Mutating an antibody Fv against an ACT domain-containing protein

The target is an ACT domain-containing protein from Thermoproteota.

Target sequence: MAAQGIGIYVIEVSAFNGMDAIMRLSNMARRAKLEYRNISASFDGRVVRMRIEAVGEEKEVRWLAAKMERMPEVYAVAAKRLS

Starting Fv, with heavy and light chains each numbered sequentially: VH: QVQLQESGPGLVKPSETLSLTCTVSGGSISSGKDFWGWIRQPPGKGLEWIGSISHRGYTAYNPSLKSRVTISVDTSKNQFSLKMNSMTAADTAVYYCARAVLELIPGPPLRFDHAFAYWGQGTLVTVSS VL: QSALTQPPSVSGAPGQRVAISCTGSSATIGDFNPVHWYQQLPRTAPKLLIYGNSNRPSGVPDRFSGSQSGTSASLVITGLQPEDEADYFCQSSEGLGLIQVFGTGTKVTVL

Co-folded model of the target and the binder:
């Protein structure tokens, strides 16, 4: 088995509808097959940016990012691998 | 293939309100999660983002214009609109409507917000007595 | 609102390389404030040329490339062609990605 599938990732997602968005994004994260190191959020009025540090496979990070991207309140999703 | 077309008056008097409409064809405003934007360009000058709206009515505006701008969407007509109050000569510009998409990039994941992939042809609005 | 600064003009002979800078700040350019680039030919609407710092939409030649480092981004055109004579604009965001900001624009002249 190749070990290169497991990495440390940062996902940032920005959304309208602040606290409701956090609740739904957190539920999507709970369903993903990832281990979380840190989750934080910052607010500016009714918008929120949620930052997630996760350990797992790239394919699971891509699945989670794609799921978040489909949420109507989300206007930005980005993910990157920490080395 | 999504197409956008601006419509509205080409001439506006000082202090009056500009009203423009963007008609979307070849796709539905409500079928995706794109953002629909207005961008202007004074003759011979650069691009200025005015604001964007989602199909659910979430709006974002350029802070320097926010006090006099309203963007709205009518999904039943597949249109979105710009109203800009208190027009002055400095507001003379080509006004574009555009569609911003959020795309998943192949490979290591890196995502984008508001890359305007589709533009209307633009309409010149002149503010003159 | 913050500005993205570009040189007003750059020029090169056919076949040469030109580079266009887009200078921002920590509020406008970084890992999670990707930069997009647009080409605007005379009397036409802008066309998306590069998105997400370095990705080309279908139909954009590979002689166009983009990169980002620190609070700056760069568009590079190699093998410069006469049809590349146009205005080029960068774009990024601020305010948690909510506010869109265009660069000041660069005119590319092919000598």
């Amino acid at each position: 088995m190749a070990a290169q599938g497991i990495g440390i990732y940062v996902i940032e997602v920005s959304a309208f509808n602040g606290m409701d968005a956090i609740m739904r994004l957190s539920n999507m994260a709970r369903r993903a097959k990832l281990e979380y190191r840190n989750i934080s959020a910052s607010f500016d009025g009714r918008v929120v940016r949620m930052r997630i540090e996760a350990v797992g496979e790239e394919k699971e990070v891509r699945w989670l990012a794609a799921k978040m991207e489909r949420m109507p309140e989300v206007y930005a999703v980005a993910a990157k691998r920490l080395s | 293939q999504v197409q956008l077309q601006e419509s509205g008056p080409g001439l506006v008097k000082p202090s009056e309100t500009l009203s423009l409409t963007c008609t979307v064809s070849g796709g539905s405003i409500s079928s995706g999660k794109d953002f629909w934007g207005w961008i202007r360009q004074p003759p011979g000058k650069g691009l200025e983002w005015i604001g964007s709206i989602s199909h659910r009515g979430y709006t974002a505006y350029n802070p320097s214009l926010k006090s006099r701008v309203t963007i709205s969407v009518d999904t039943s007509k597949n249109q979105f609109s710009l109203k800009m109050n208190s027009m002055t000569a400095a507001d003379t510009a080509v006004y574009y409507c555009a569609r911003a998409v959020l795309e998943l990039i192949p490979g290591p994941p890196l995502r984008f917000d508001h890359a305007f992939a589709y533009w209307g042809q633009g309409t010149l609005v002149t503010v003159s007595s | 609102q913050s500005a993205l600064t570009q040189p007003p003009s750059v020029s090169g002979a056919p076949g040469q390389r030109v580079a266009i800078s887009c200078t921002g700040s920590s509020a406008t350019i970084g890992d999670f404030n990707p930069v997009h680039w647009y080409q605007q030919l005379p009397r036409t609407a802008p066309k998306l040329l590069i998105y997400g710092n370095s990705n080309r939409p279908s139909g954009v030649p590979d002689r166009f490339s983009g990169s980002q480092s620190g609070t700056s981004a760069s568009l590079v055109i190699t093998g410069l062609q006469p049809e590349d004579e146009a205005d080029y604009f960068c774009q990024s965001s601020e305010g948690l990605g909510l506010i869109q900001v265009f660069g000041t624009g660069t005119k590319v002249t092919v000598l």

All structures and binding outcomes here are computed predictions, with no measurement behind them.

Round 1. Binding with heavy Lys33Tyr/light Gly97Asp is predicted to worsen. In the baseline, here the starting design, Lys33 of CDR-H1 hydrogen-bonds to the backbone of target Glu69, Met71 and Val74, while Gly97 of CDR-L3 grazes target Arg49 and Tyr75. Tyrosine lacks the flexible, charged tip that suits backbone carbonyls, but the variant cannot be placed reliably on the target, so the cause is uncertain.

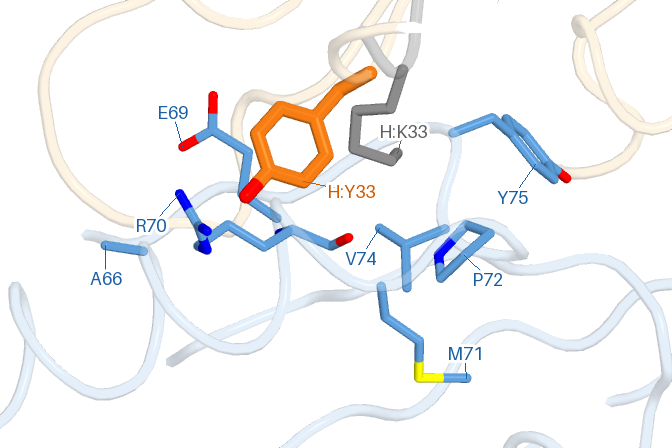
Heavy Lys33Tyr laid onto the earlier design's pose near target Glu69, Met71 and Val74, with the old side chain gray, the new one orange and target residues blue. In every panel, a dashed line is a polar contact in that particular model; a bond that most other predictions lack is treated as absent in the text.

Round 2. The heavy Leu110Phe/Phe112Tyr variant is predicted to bind far more tightly than the baseline, and replaces it. Both CDR-H3 positions previously only brushed the target. Now Phe110 lies against target Arg62 and Ala65, and Tyr112 against target Ala65, Ala66, Glu69 and Val77. They also form backbone-to-backbone hydrogen bonds with target Ala79 and Val77, respectively. The loop appears to pair with a strand while its rings cover the neighboring helix, where small alanines leave room.

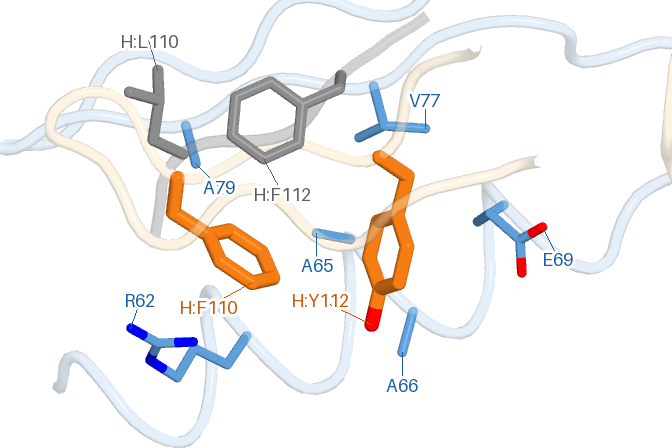
Heavy Leu110Phe/Phe112Tyr with target Arg62, Ala65, Ala66, Glu69, Val77 and Ala79.

Round 3. Once heavy Tyr58Met/light Gly97Arg is in the sequence, affinity is expected to be lower. Methionine keeps the contacts of this CDR-H2 position with target Phe16 and Glu73 but loses the tyrosine's hydrogen bond to target Asn17. Arg97 reaches target Ala76, yet may bring positive charge too near target Arg49. Either mutation could be responsible.

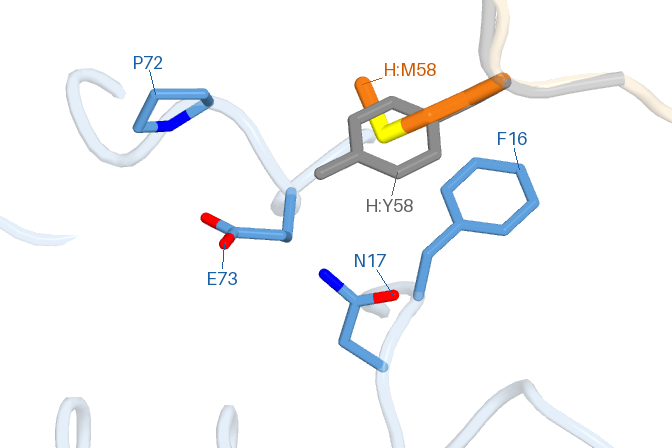
Heavy Tyr58Met with target Phe16, Asn17, Pro72 and Glu73.

Round 4. Binding with heavy Phe110Leu/light Phe32Ile is predicted to worsen sharply, and no dependable pose emerges. In the baseline, Phe110 covers target Arg62 and Ala65, while Phe32 of CDR-L1 rests on target Glu12, Ala78 and Lys80. Both replacements remain hydrophobic, which suggests that the breadth of a flat ring matters at one or both sites.

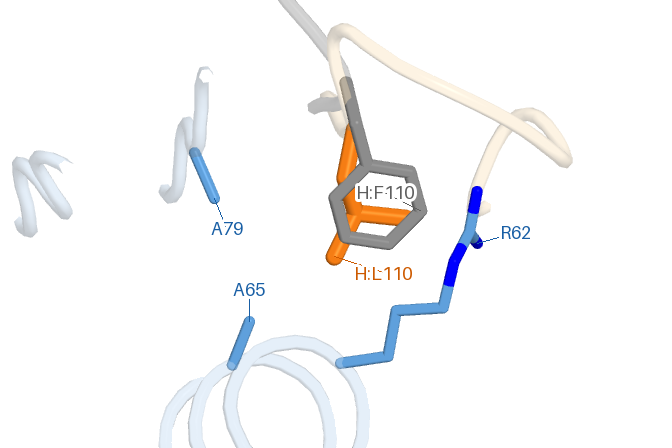
Heavy Phe110Leu with target Arg62, Ala65 and Ala79.

Round 5. The heavy Tyr58Gly/light Phe32Leu variant is predicted to bind far less tightly than the baseline, and its placement is unclear. Glycine removes the side chain that meets target Phe16, Asn17 and Glu73, and leucine offers the target's strands less surface than phenylalanine does. As in round 4, two rings go together, so their contributions cannot be separated.

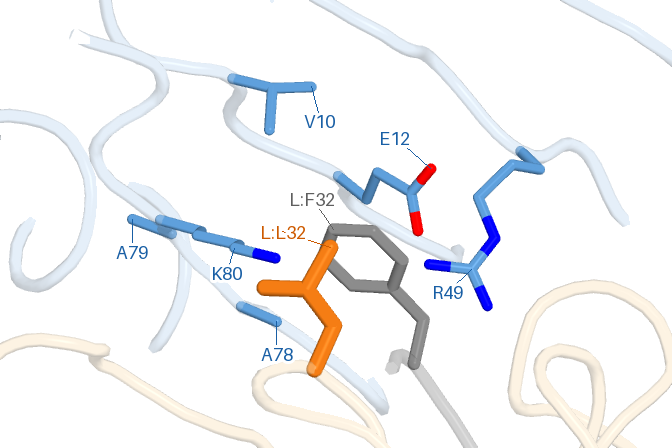
Light Phe32Leu with target Val10, Glu12, Ala78 and Lys80.

Round 6. With heavy Arg111Ile/light Leu98Ile in place, affinity is expected to be higher, and this variant becomes the baseline. Both positions keep their partners: target Ala78 for Ile111, and target Phe16, Val47 and Tyr75 for Ile98. Elsewhere, heavy Phe110 reaches target Val61 and heavy Tyr58 reaches target Pro72. Light Gln100 gains a hydrogen bond to target Tyr75, while heavy His114 and light Leu96 lose theirs. Isoleucine favors an extended backbone and may steady the strand pairing of CDR-H3, though neither mutation is tested alone.

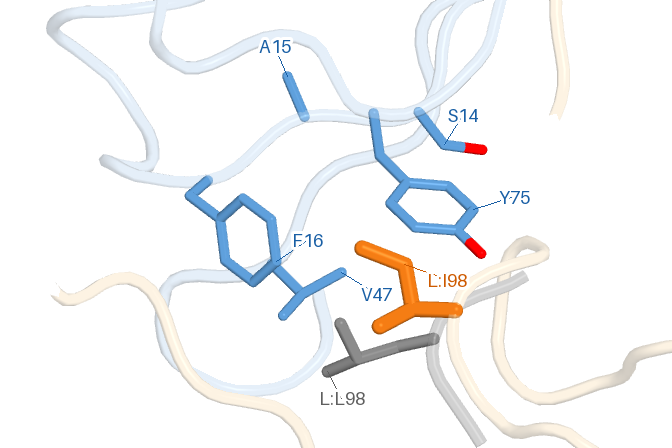
Light Leu98Ile with target Phe16, Val47 and Tyr75.

Round 7. Binding with heavy Pro109Trp/Tyr112Phe is predicted to weaken. Tryptophan touches target Lys80 just as proline does, gaining no partner while giving up proline's rigidity. Phe112 retains the backbone bond to target Val77 but loses close packing with that residue and with target Ala65. The tyrosine hydroxyl may help seat the ring between helix and strand.

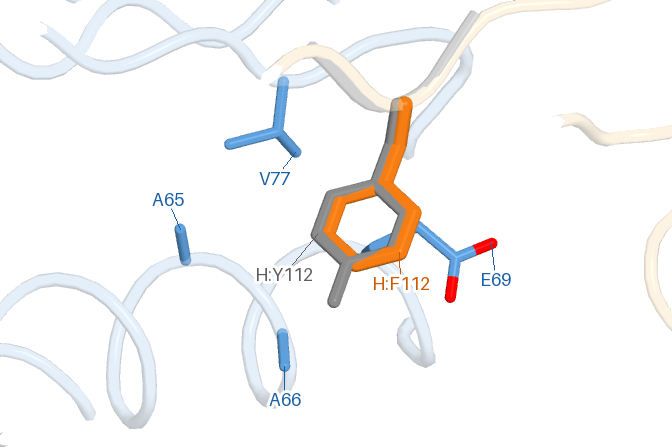
Heavy Tyr112Phe with target Ala65, Ala66, Glu69 and Val77.

Round 8. The heavy Tyr58Asp/Tyr112Asp variant is predicted to bind far less tightly than the baseline, with no trustworthy model of the complex. Tyr58 normally lies beside target Phe16 and Glu73, and Tyr112 beside target Glu69 and the helix alanines. Aspartate probably suits neither site, since it removes a broad packing surface and brings negative charge toward a glutamate.

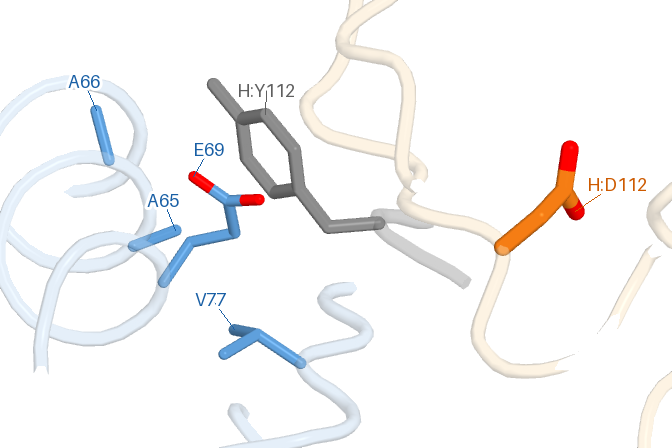
Heavy Tyr112Asp with target Ala65, Ala66, Glu69 and Val77.

Round 9. Once heavy Asp113Val/light Leu96Gly is introduced, affinity is expected to fall. Valine does not sustain the contact that Asp113 makes with target Ala76. Leu96 nestles among target Ser42, Phe43, Val47, Val48 and Arg49, whereas glycine keeps only a backbone hydrogen bond to target Ser14. The emptied patch is a plausible cause, despite new hydrogen bonds from heavy Pro106 and His114.

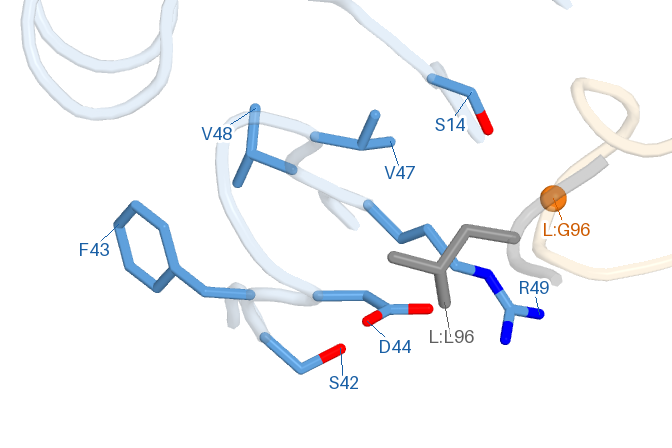
Light Leu96Gly with target Ser14, Ser42, Phe43, Val47, Val48 and Arg49.

Round 10. Binding with heavy His114Gln/light Gly97Tyr is predicted to deteriorate greatly, and the pose is unresolved. Glutamine removes the ring that rests against target Tyr75. Tyrosine adds bulk where glycine just skims target Ser14, Arg49 and Tyr75, possibly crowding the site or straining the loop.

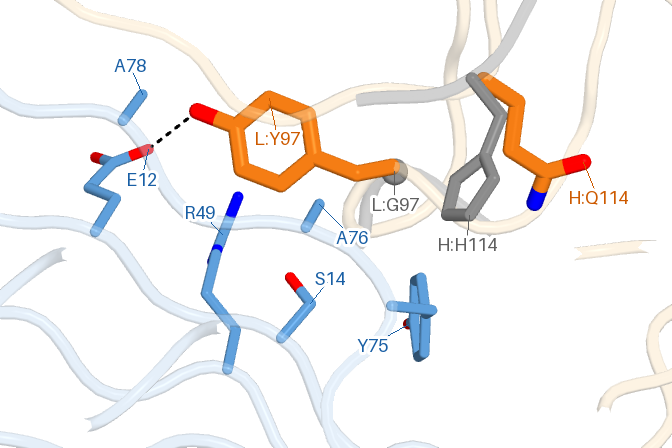
Heavy His114Gln/light Gly97Tyr with target Ser14, Arg49, Tyr75 and Ala76.

Round 11. The heavy His114Phe/light Gly97Phe variant is predicted to bind much less tightly than the baseline. Phe114 still meets target Tyr75, and Phe97 adds contact with target Arg49 and Ala76. Their neighbors shift, however: the backbone hydrogen bond of light Leu96 moves from target Arg49 to Tyr75, and light Gln100 loses its bond to that tyrosine. Every replacement of Gly97 so far accompanies a predicted loss, hinting that the loop needs glycine's small size or flexibility.

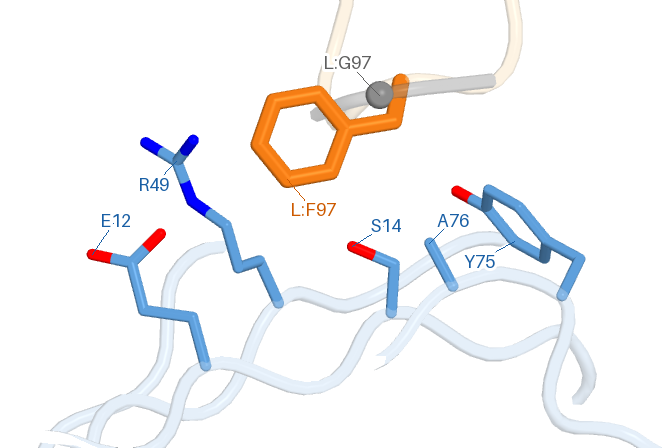
Light Gly97Phe with target Ser14, Arg49, Tyr75 and Ala76.

Round 12. With heavy Tyr58Trp/light Leu96Asp in the sequence, affinity is expected to be lower. Tryptophan covers the same target residues as tyrosine but drops the hydrogen bond to target Asn17. Asp96 keeps only target Val47 among leucine's packing partners and sits close to target Asp44. Lost packing and repulsion between like charges probably both contribute.

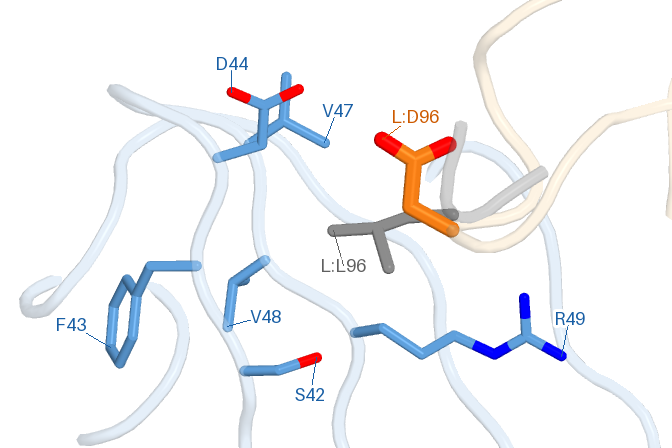
Light Leu96Asp with target Ser42, Phe43, Asp44, Val47 and Arg49.

Round 13. Binding with heavy Phe35Tyr/Tyr112His is predicted to worsen markedly. In CDR-H1, Tyr35 preserves phenylalanine's contacts with target Phe16 and Tyr75. His112 keeps the backbone bond to target Val77 but loses all of the tyrosine's packing, including that with target Ala65, Ala66 and Glu69. Strand pairing seems insufficient when a smaller, more polar ring leaves the helix uncovered.

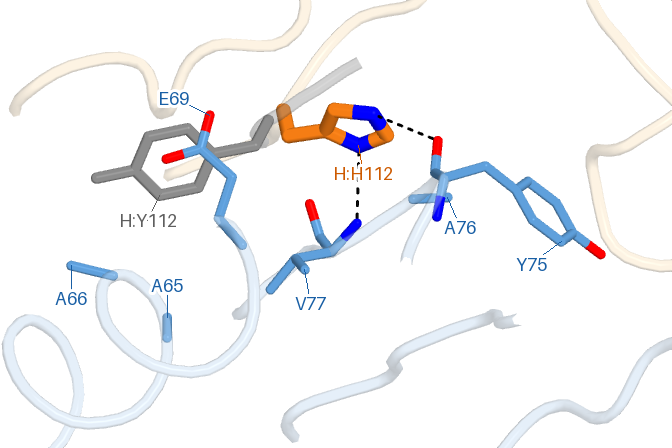
Heavy Tyr112His with target Ala65, Ala66, Glu69 and Val77.

Round 14. The heavy Phe35Tyr/Asp113Glu variant is predicted to bind about as tightly as the baseline, and is not carried forward. Tyr35 again meets target Phe16 and Tyr75, and Glu113 keeps aspartate's charge and its contact with target Ala76. Both conservative mutations appear tolerated, which points to Tyr112His as the main liability in round 13.

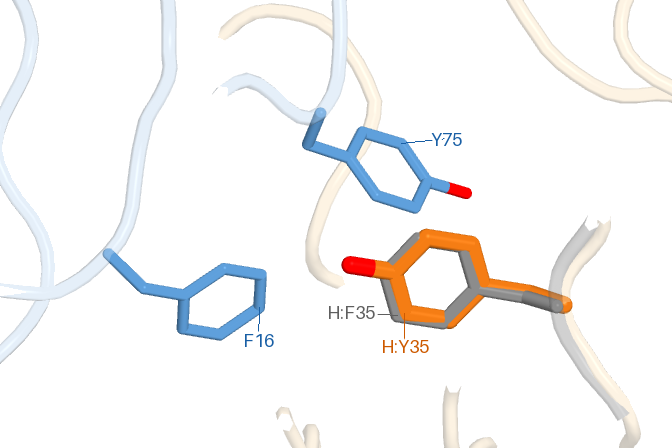
Heavy Phe35Tyr with target Phe16 and Tyr75.

Round 15. Once heavy Pro109Leu/light Leu96Asp is in the sequence, affinity is expected to be far lower. Leu109 touches target Ala79 as well as Lys80, but Asp96 again gives up most of leucine's packing and approaches target Asp44. The predicted loss exceeds that of round 12, so removing the proline may carry a cost of its own, although its contacts do not show one.

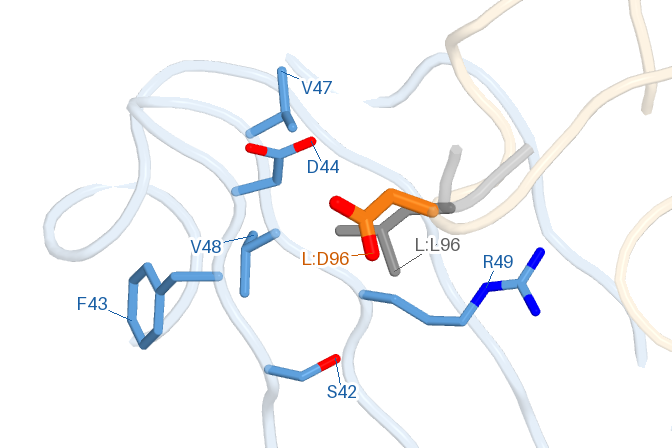
Light Leu96Asp with target Ser42, Phe43, Asp44, Val47 and Arg49.

Round 16. Binding with heavy Phe35Leu/Ile111Asp is predicted to weaken greatly, and the modelling settles on no reliable arrangement. Leucine removes the ring that meets target Phe16 and Tyr75. Aspartate puts a short, charged side chain against target Ala78 and is poorly suited to strand geometry. Either could unsettle the interface.

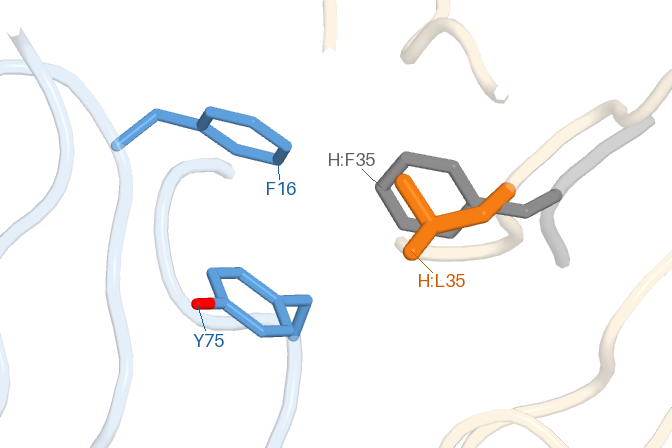
Heavy Phe35Leu with target Phe16 and Tyr75.

Round 17. The heavy Leu102Arg/light Asp31Glu variant is predicted to bind more tightly than the baseline, and takes its place. Leu102 of CDR-H3 merely leans on target Glu69, whereas arginine forms a salt bridge with it and hydrogen-bonds to the backbone of target Glu69 and Val74. Heavy Lys33 gives up its own bond to target Val74 and touches target Arg70. Glu31 of CDR-L1 preserves the salt bridge to target Lys80, so the arginine is the likelier source of the gain.

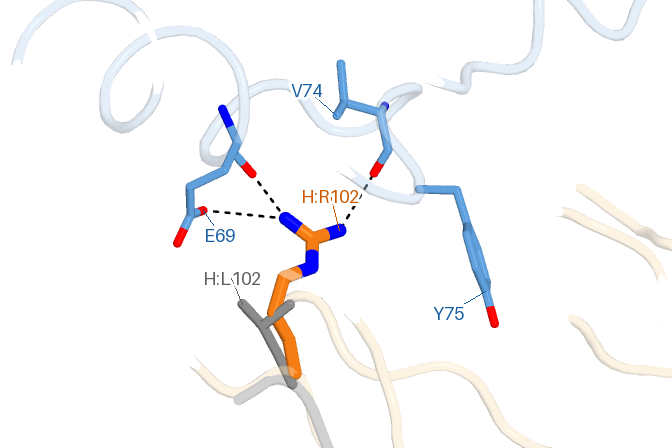
Heavy Leu102Arg with target Glu69, Val74 and Tyr75.

Round 18. With heavy Phe35His/Asp113Asn in place, affinity is expected to drop steeply. Histidine stays against target Tyr75 but loses target Phe16, and uncharged Asn113 only grazes target Ala76. Beside round 14, this suggests a need for a six-membered ring at heavy 35, an acid at heavy 113, or both.

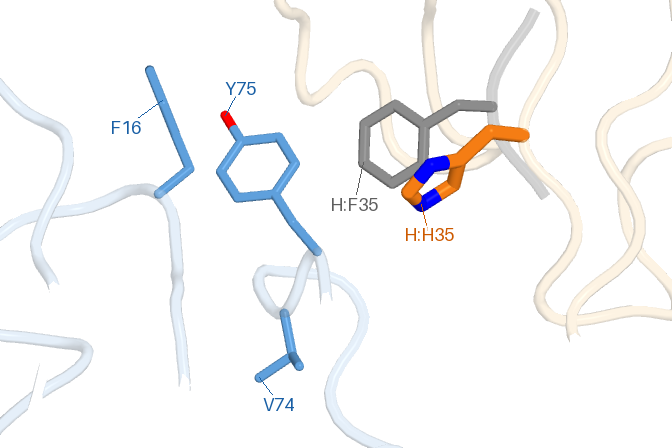
Heavy Phe35His with target Phe16, Val74 and Tyr75.

The best design is the baseline from round 17, carrying heavy Leu102Arg/Leu110Phe/Arg111Ile/Phe112Tyr and light Asp31Glu/Leu98Ile. It has a confidently modelled interface and is predicted to bind far more tightly than the starting Fv.

Final sequence: VH: QVQLQESGPGLVKPSETLSLTCTVSGGSISSGKDFWGWIRQPPGKGLEWIGSISHRGYTAYNPSLKSRVTISVDTSKNQFSLKMNSMTAADTAVYYCARAVRELIPGPPFIYDHAFAYWGQGTLVTVSS VL: QSALTQPPSVSGAPGQRVAISCTGSSATIGEFNPVHWYQQLPRTAPKLLIYGNSNRPSGVPDRFSGSQSGTSASLVITGLQPEDEADYFCQSSEGLGIIQVFGTGTKVTVL

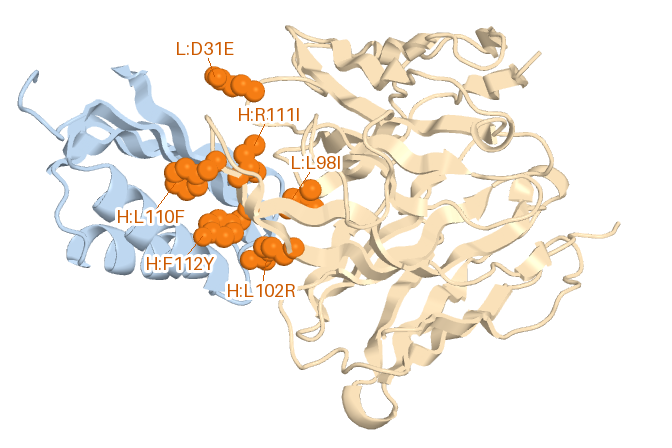
The final complex, with the target pale blue, the binder pale orange and side chains that differ from the start as orange spheres.

Against this target, the predictions favor a CDR-H3 that pairs its backbone with the strand at target Val77 and Ala79 and lays large rings on the adjacent helix. Phenylalanine at heavy 110 and tyrosine at heavy 112 serve this purpose, with isoleucine between them. Complementary charges flank the pairing: arginine at heavy 102 for target Glu69, and an acid at light 31 for target Lys80.

Around target Phe16 and Tyr75, the favored side chains are phenylalanine or tyrosine at heavy 35, tyrosine at heavy 58, histidine at heavy 114 and isoleucine at light 98. Light 32 appears to need its ring and light 96 its leucine. Lysine at heavy 33, proline at heavy 109 and an acid at heavy 113 seem worth keeping.

Because the mutations come in pairs, each preference is an inference. Taken together, the predictions argue against shrinking the interface rings, replacing light Gly97, or putting aspartate at packing positions, especially near target Asp44, Glu69 and Glu73.